# Side-chain replacements in a nanobody against a DUF4377 protein

The target was a DUF4377 domain-containing protein from Bacteroidota.

Target sequence: MKNIIFLSLFAIILFANCQDEVTPPDNNNDLVEATITMPNPMACPTICCSGWFIDIDGVQHHFIDFPEDSDFTSADIENYPVEVLISYEDSDECWEITIVLLEIEAN

Starting nanobody (both chains are numbered sequentially, without an antibody scheme): EVQLVESGGGLVQTGGSLRLSCTASGSLSSFIIMGWYRQVPGTQYELVAGIFANDTTFYEDSVKGRFTISRDNAKNTLYLQMNSLKPEDTGMYYCAGLEAGATELSWGQGTQVTVSS

Computed backbone of the complex, before any changes:
Amino acid sequence: MKNIIFLSLFAIILFANCQDEVTPPDNNNDLVEATITMPNPMACPTICCSGWFIDIDGVQHHFIDFPEDSDFTSADIENYPVEVLISYEDSDECWEITIVLLEIEAN
Amino acid sequence: EVQLVESGGGLVQTGGSLRLSCTASGSLSSFIIMGWYRQVPGTQYELVAGIFANDTTFYEDSVKGRFTISRDNAKNTLYLQMNSLKPEDTGMYYCAGLEAGATELSWGQGTQVTVSS
């Protein structure tokens, strides 16, 4: 029972997948690598001075909130920087570099 | 402890230009992010523009297209070029930044910008 899985299991899974049935399609096929570099240190009275800075392809961006119902949140971050996989869109708020995270996972 | 000193403020007419300078007592390249703040007395301050060590920049909507933040690491100086100035740009301008490894921003003492009609 338990074993299966892990079975490693695993192995099997990841590796069994080398020779056998594939896992369900990944609906995150447009996830990109990014690095959450730090909480926004620039203090000011607006929501725009909250959130985090995030590097995508060598360009700094900014986001205010993690996606609603995300399994990965700021509570999971013990040390910066943190490598993640994301999907996102540009935000109408705050700064030109401000984005809205649509999906985020640990990397 | 790094000190930041602003200069270049003054009185200018609407439509005019000013260039603010912020000189660091240490290496400017040690800052992971720097920015310019402004405050009209009796109001809350606002972050007008920022620049990262990798030269990514960002601007508050009201100054976008009129102000340009830049830096010259050889001169240890951060700049704010302000064009098409309006009376509502009047205020005390401060440079601030976070050095790598620091937990608090370093702040300058401010330079006054006054835009007359």

All structures and binding effects here were predicted from computer-generated interfaces, and none was measured.

## Step 1: I33V, Y59I and L98G

The starting nanobody served as the first baseline. Its I33, in CDR1, rested against target M42 and F53, Y59 in CDR2 grazed target C94 and W95, and L98 in CDR3 lay on target P41.

The predicted effect of the three replacements on binding was unfavorable, and the baseline stayed. V33 kept its partners and added target P41, but I59 made no steady contact and G98 only brushed target M38 and P41. Binder L105 reached P41, while binder L47 lost target C49. Removing the side chain at 98 may have cost hydrophobic packing, though it was not tested alone.

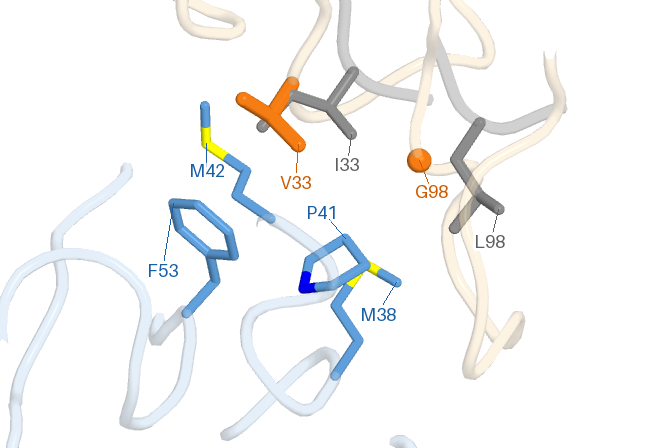
I33V and L98G near target M38, P41, M42 and F53, with old side chains in gray, new ones in orange and target residues in blue. Throughout, dashed lines are the polar contacts of just the one model drawn; the text goes by what most predictions agree on, which may be fewer bonds.

## Step 2: I33W

Binder I33, against target M42 and F53, was next replaced alone with tryptophan. Introducing I33W brought a large decline in predicted binding, and it was discarded. The model could not place the variant confidently on the target. The rigid indole ring was probably too bulky for a space that accommodated isoleucine.

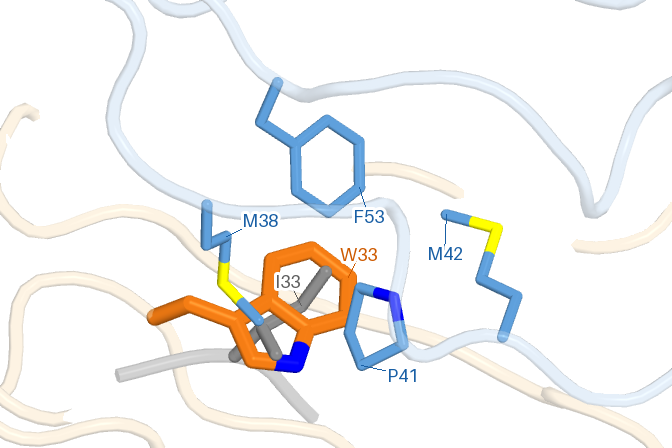
I33W beside target M38, P41, M42 and F53.

## Step 3: N54S, T57S and Y59V

All three replacements fell in CDR2. Binder N54 hydrogen-bonded to the backbone of target G58, T57 grazed target I97, and Y59 lightly touched target C94 and W95.

With these replacements, the predicted hold on the target tightened, and the variant became the baseline. S54 gave up the hydrogen bond and merely brushed target Q60, while S57 still grazed I97. Binder V59 kept the light contacts of the tyrosine and extended them to target E96, against which binder K64 now packed. Smaller side chains may have let the loop settle better, but no single replacement could be credited.

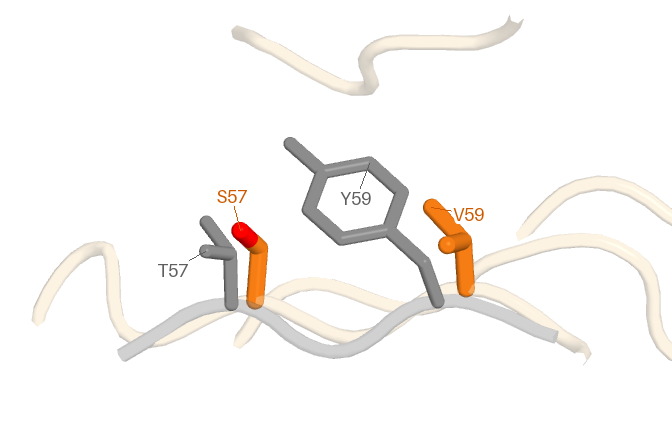
Y59V and T57S, with no target residue close enough to be drawn.

## Step 4: I32L

Binder I32, in CDR1, lay against target M38 and was replaced with its isomer, leucine. Edited in this way, the nanobody was expected to bind more strongly, and L32 joined the baseline. It retained the M38 contact, while neighboring binder I33 now also reached target M38 and P41. Moving the side-chain branch away from the backbone probably let CDR1 fit this nonpolar patch more closely.

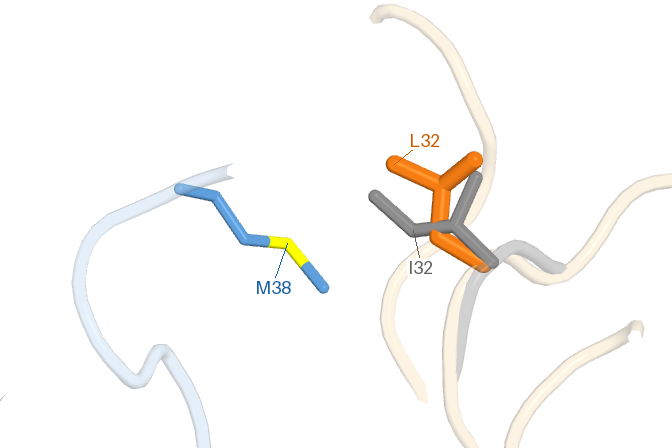
I32L beside target M38.

## Step 5: G35I, F58W and A96I

Binder G35 and A96 each just touched target M42, while binder F58 packed against target F53, W95 and I97. The computed effect of enlarging all three was strongly unfavorable, and the baseline was retained. No reliable binding arrangement emerged. Crowding around M42 or at the aromatic patch was a plausible cause, but the replacements could not be judged separately.

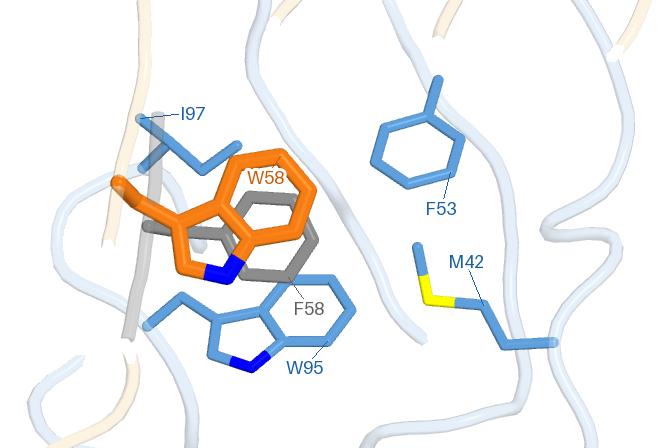
F58W among target M42, F53, W95 and I97.

## Step 6: F58G

Here the ring of binder F58, which met target F53, W95 and I97, was removed altogether. Introducing glycine gave a steep decline in predicted binding, so F58 stayed. The variant had no dependable modelled position on the target. The ring probably supplied essential hydrophobic packing, although glycine could also have loosened the backbone.

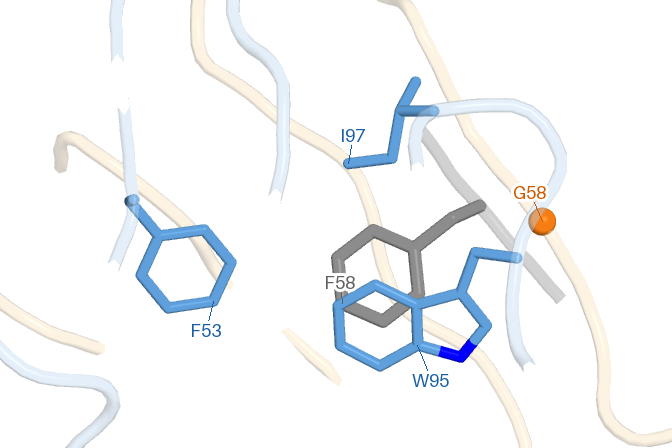
F58G beside target F53, W95 and I97.

## Step 7: A102Y

Binder A102, in CDR3, had no steady contact with the target. With tyrosine in its place, the predicted hold was essentially unchanged, and the baseline kept alanine. Y102 found no consistent partner either, which suggested that this position lay outside the binding surface, where a larger side chain had little to offer.

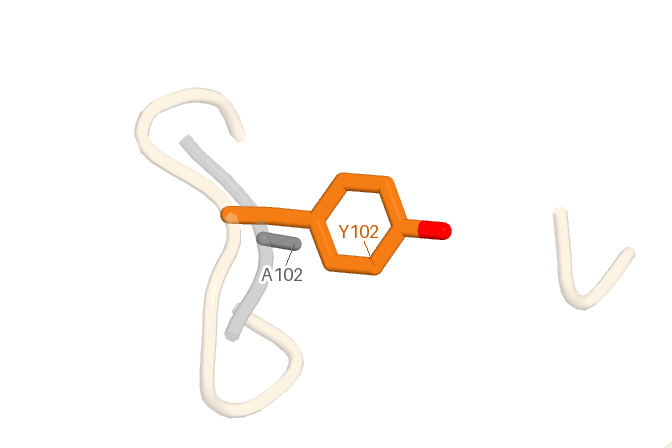
A102Y, with no target residue near enough to be drawn.

## Step 8: F52M, F58L and L98M

Binder F52 lay against target F53, Q60 and I97, binder F58 against target F53, W95 and I97, and binder L98 against target P41. Edited at these three sites, the nanobody was expected to bind much less strongly, and the variant was set aside.

M98 kept P41, but both M52 and L58 lost I97. Binder T56 picked up that residue, and binder E60 hydrogen-bonded to target W95. Meanwhile, target M42 lost its packing with binder L105 and its backbone hydrogen bond with binder Y37. The aliphatic side chains perhaps filled the site less well than the two flat rings.

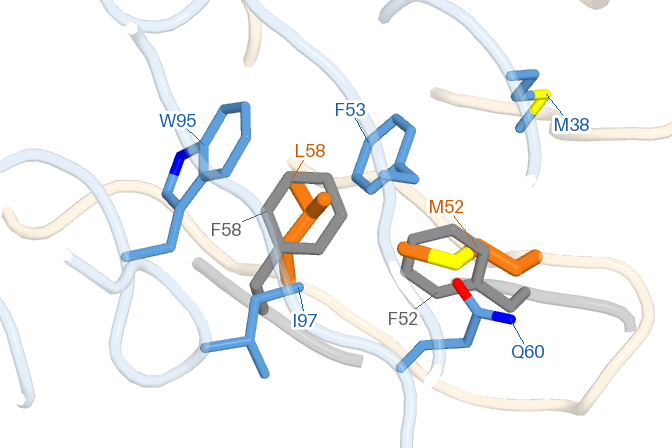
F52M and F58L near target M38, F53, Q60, W95 and I97.

## Step 9: A53G

Binder A53, next to F52 in CDR2, made no consistent target contact. The predicted effect of replacing it with glycine was strongly unfavorable, so alanine remained. The model found no convincing placement for the variant. Direct contacts did not explain this result; glycine may have made the loop too flexible to present its neighbors well.

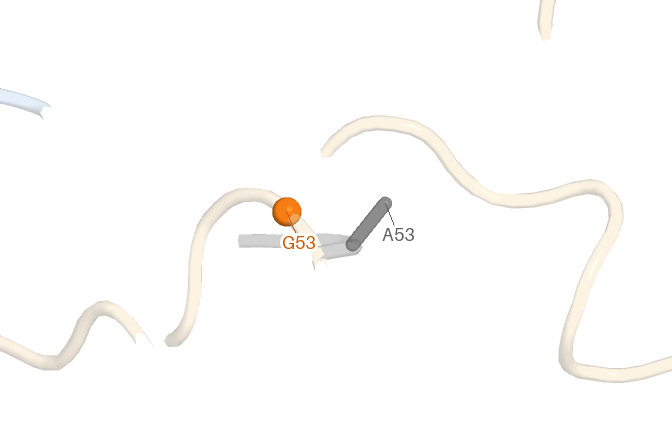
A53G overlaid on the baseline pose, with no target residue close enough to be drawn.

## Step 10: L32V, F52L and F58Y

Binder L32 rested on target M38. Binder F52 and F58 shared target F53 and I97, with F52 also meeting target Q60 and F58 meeting target W95. Introducing the three replacements produced no real shift in predicted binding, and the baseline stayed.

V32 and Y58 preserved the contacts of their predecessors. L52 lost I97, which binder T56 now reached. Compared with step 8, keeping a ring at 58 may have made the loss of the ring at 52 tolerable.

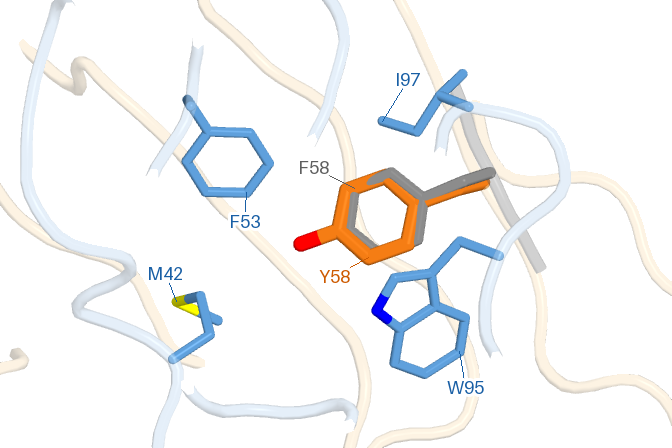
F58Y among target M42, F53, W95 and I97.

## Step 11: S57G

Binder S57 only grazed target I97. With glycine there, the predicted hold loosened, and serine was kept. G57 had no steady contact, and the changes spread further: binder L32 lost target M38, binder T56 lost target Q60, and binder K64 lost a salt bridge to target E96. A new backbone hydrogen bond between binder D61 and target C94 evidently did not compensate. Added flexibility in CDR2 may have shifted the whole interface.

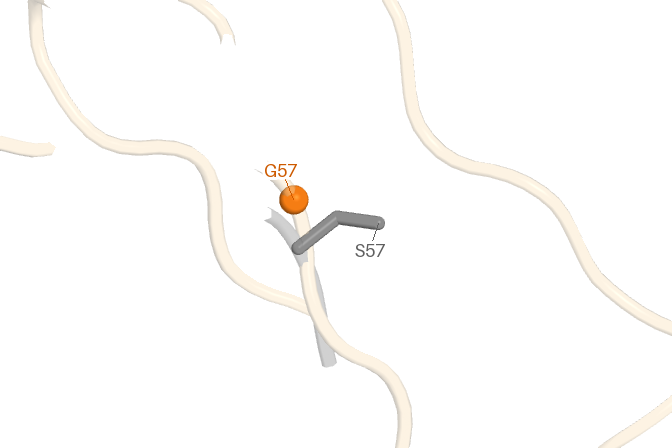
S57G, with no target residue near enough to be drawn.

## Step 12: T56V, F58Y and L98F

Binder T56 packed against target Q60, binder F58 against target F53, W95 and I97, and binder L98 against target P41. So edited, the nanobody was expected to bind more strongly, and all three replacements entered the baseline.

V56 kept Q60, Y58 kept W95 and I97 but left F53, and F98 spanned target M38 as well as P41. Binder S54 gained a hydrogen bond to Q60. Binder I33 withdrew from M38 and P41, and binder Y37 lost its hydrogen bond to the target M42 backbone. Broader nonpolar coverage by F98 and the new bond to Q60 were plausible contributors, though none of the replacements was isolated.

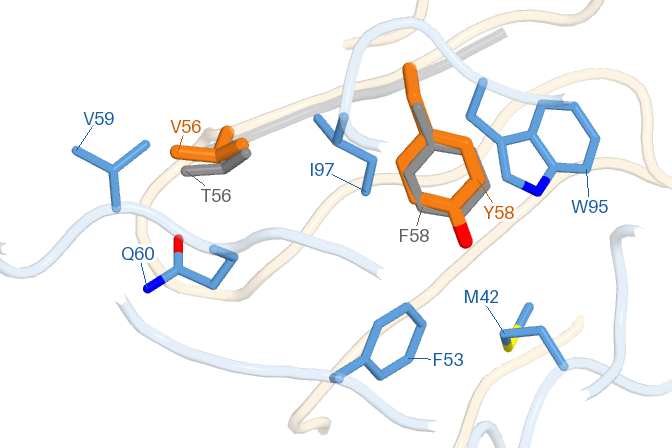
F58Y and T56V near target M42, F53, V59, Q60, W95 and I97.

## Step 13: L105Q

Binder L105, in CDR3, lay against target M42. The computed effect of glutamine at this position was strongly unfavorable, so leucine stayed. No trustworthy model of the complex resulted. A polar amide was probably a poor partner for the methionine, since burying it would cost hydrogen bonds to water.

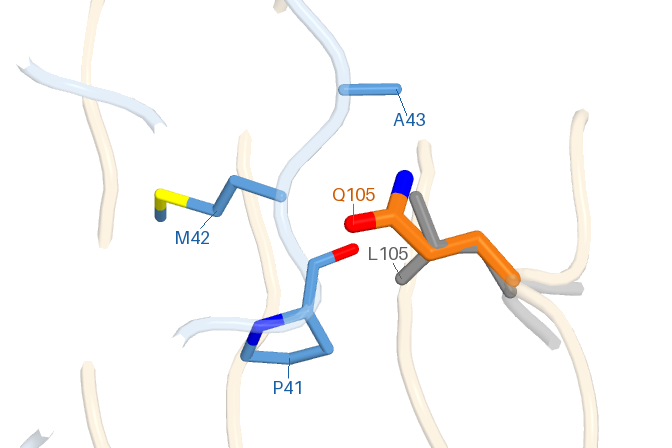
L105Q beside target P41, M42 and A43.

## Step 14: F52L, S54T and V59A

Binder F52 met target F53, Q60 and I97, binder S54 hydrogen-bonded to Q60, and binder V59 brushed target W95. Introducing these replacements caused a large decline in predicted binding, and they were dropped.

L52 lost I97, T54 made no steady contact, and A59 still brushed W95. Because F52L had been tolerated in a different combination in step 10, the lost hydrogen bond, alone or together with the lost packing, was a reasonable suspect.

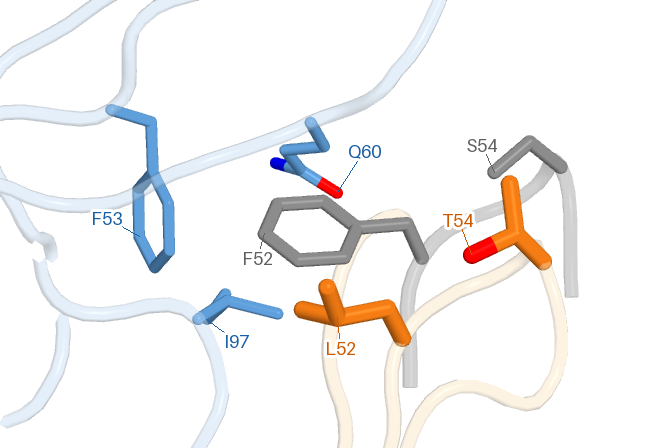
F52L and S54T near target F53, Q60 and I97.

## Step 15: I33F, G35F and Y58N

Binder I33 rested on target M42 and F53, binder G35 grazed M42, and binder Y58 covered target W95 and I97. With these replacements, the predicted hold loosened sharply, and the baseline stood. The variant could not be positioned with confidence. It combined added bulk near M42 with loss of the ring at 58, so either of the problems inferred in steps 2 and 6 could have recurred.

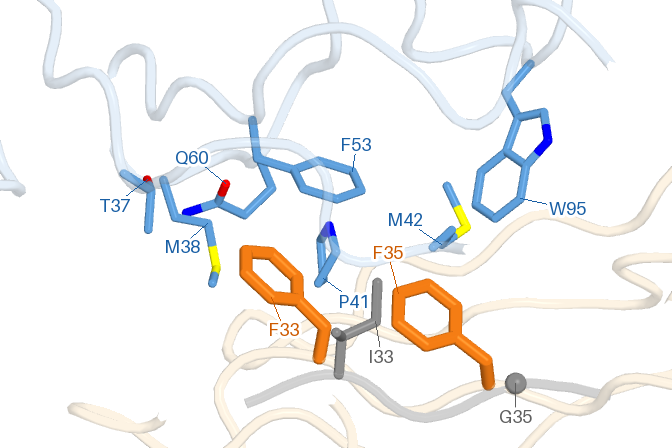
I33F and G35F near target M38, P41, M42, F53 and W95.

## Step 16: F52H, S54G and A96M

Binder F52 packed against target F53, Q60 and I97, binder S54 hydrogen-bonded to Q60, and binder A96 just touched target M42. Edited at all three, the nanobody was expected to bind far less strongly, and nothing was carried forward. Its placement was uncertain. Histidine was more polar than phenylalanine, glycine lacked the serine hydroxyl, and methionine might have crowded M42; any of these could have mattered.

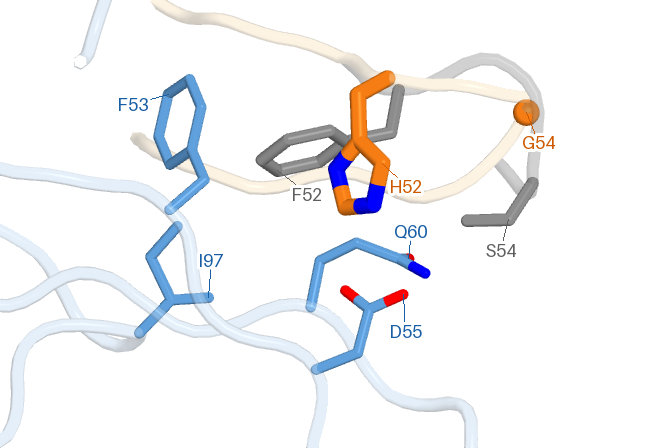
F52H and S54G overlaid on the baseline pose, near target F53, D55, Q60 and I97.

## Step 17: M34S, S54D and L105I

Binder M34 brushed target M42, binder L105 packed against it, and binder S54 hydrogen-bonded to target Q60. The predicted effect of this set was strongly unfavorable, leaving the baseline in place. No reliable complex was obtained. Position 34 usually points into a nanobody's core, so serine may have disturbed the fold, while D54 brought a negative charge toward an acidic target. The individual effects remained unresolved.

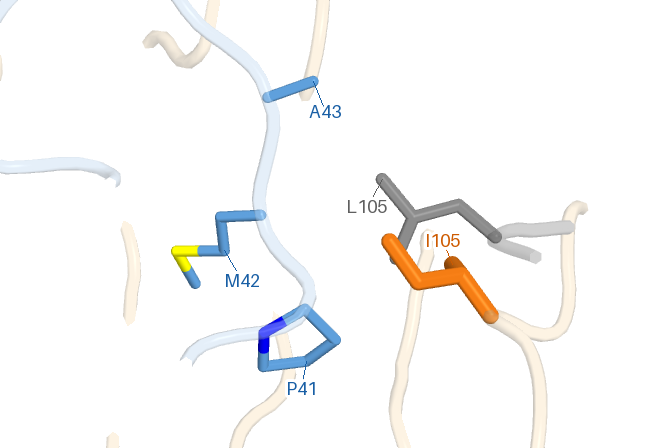
L105I beside target P41, M42 and A43.

## Step 18: L32Y, F52M and L105I

Binder L32 lay on target M38, binder F52 on target F53, Q60 and I97, and binder L105 on target M42. Introducing the replacements brought a steep decline in predicted binding, and they were not kept. The model settled on no credible arrangement. All three new side chains were largely nonpolar, which suggested that shape mattered as well as hydrophobicity.

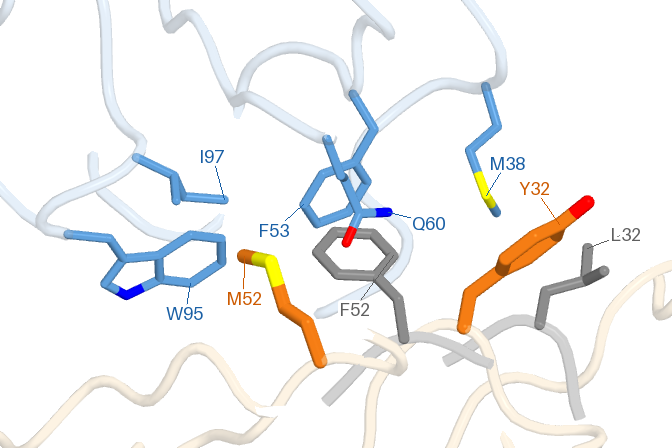
F52M and L32Y near target M38, F53, Q60, W95 and I97.

## Step 19: I33R, F52M and F98L

Binder I33 contacted target M42 and F53, binder F52 met target F53, Q60 and I97, and binder F98 covered target M38 and P41. With these replacements, the predicted hold loosened greatly, and the baseline was retained. No confident placement was found. A long, charged arginine in the nonpolar site at 33 was a likely liability, although two aromatic rings were removed at the same time.

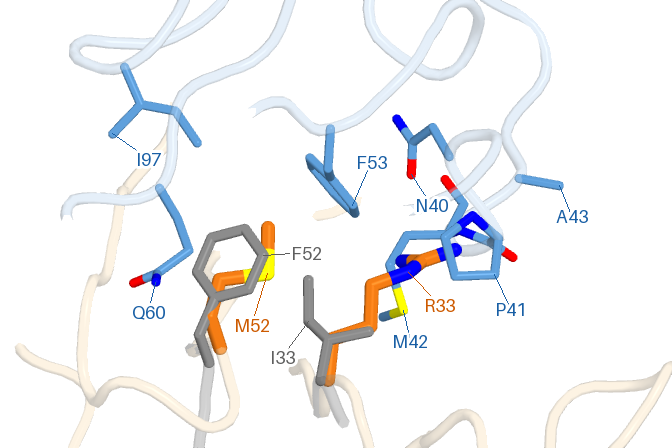
I33R and F52M overlaid on the baseline pose, near target P41, M42, F53, Q60 and I97.

## The final design and the target's preferences

The best design was the baseline reached in step 12, carrying I32L, N54S, T56V, T57S, F58Y, Y59V and L98F. It had a confidently modelled interface and was predicted to bind far better than the starting nanobody.

Final sequence: EVQLVESGGGLVQTGGSLRLSCTASGSLSSFLIMGWYRQVPGTQYELVAGIFASDVSYVEDSVKGRFTISRDNAKNTLYLQMNSLKPEDTGMYYCAGFEAGATELSWGQGTQVTVSS

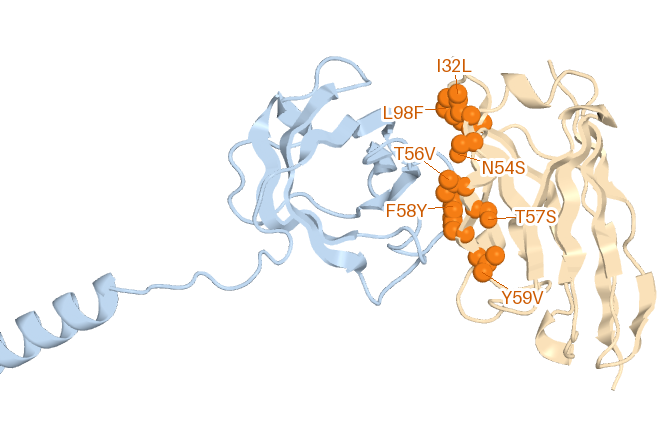
The final complex, with the target in pale blue, the binder in pale orange and the side chains that differ from the start as orange spheres.

The predictions favored close nonpolar packing over target M38, P41 and M42. On the binder, this meant leucine at 32, a compact hydrophobic residue such as isoleucine at 33, and leucine at 105. Phenylalanine at 98 belonged to the best combination. Binder framework residues Y37, Q44, Y45 and L47, which were never varied, extended the interface over target M42 to P45, C49 and W95.

Across target F53, W95 and I97, the predictions favored phenylalanine or tyrosine at binder 58 and, less conclusively, phenylalanine at binder 52. Target Q60 was best served by a hydrogen-bonding serine at binder 54 and valine at binder 56, though both were tested only in combinations.

The clearest replacements to avoid, each predicted to weaken binding on its own, were tryptophan at binder 33, polar glutamine at 105, and glycine at 53, 57 or 58. Enlarging binder G35 or A96 beside target M42 was also disfavored, but only alongside other replacements.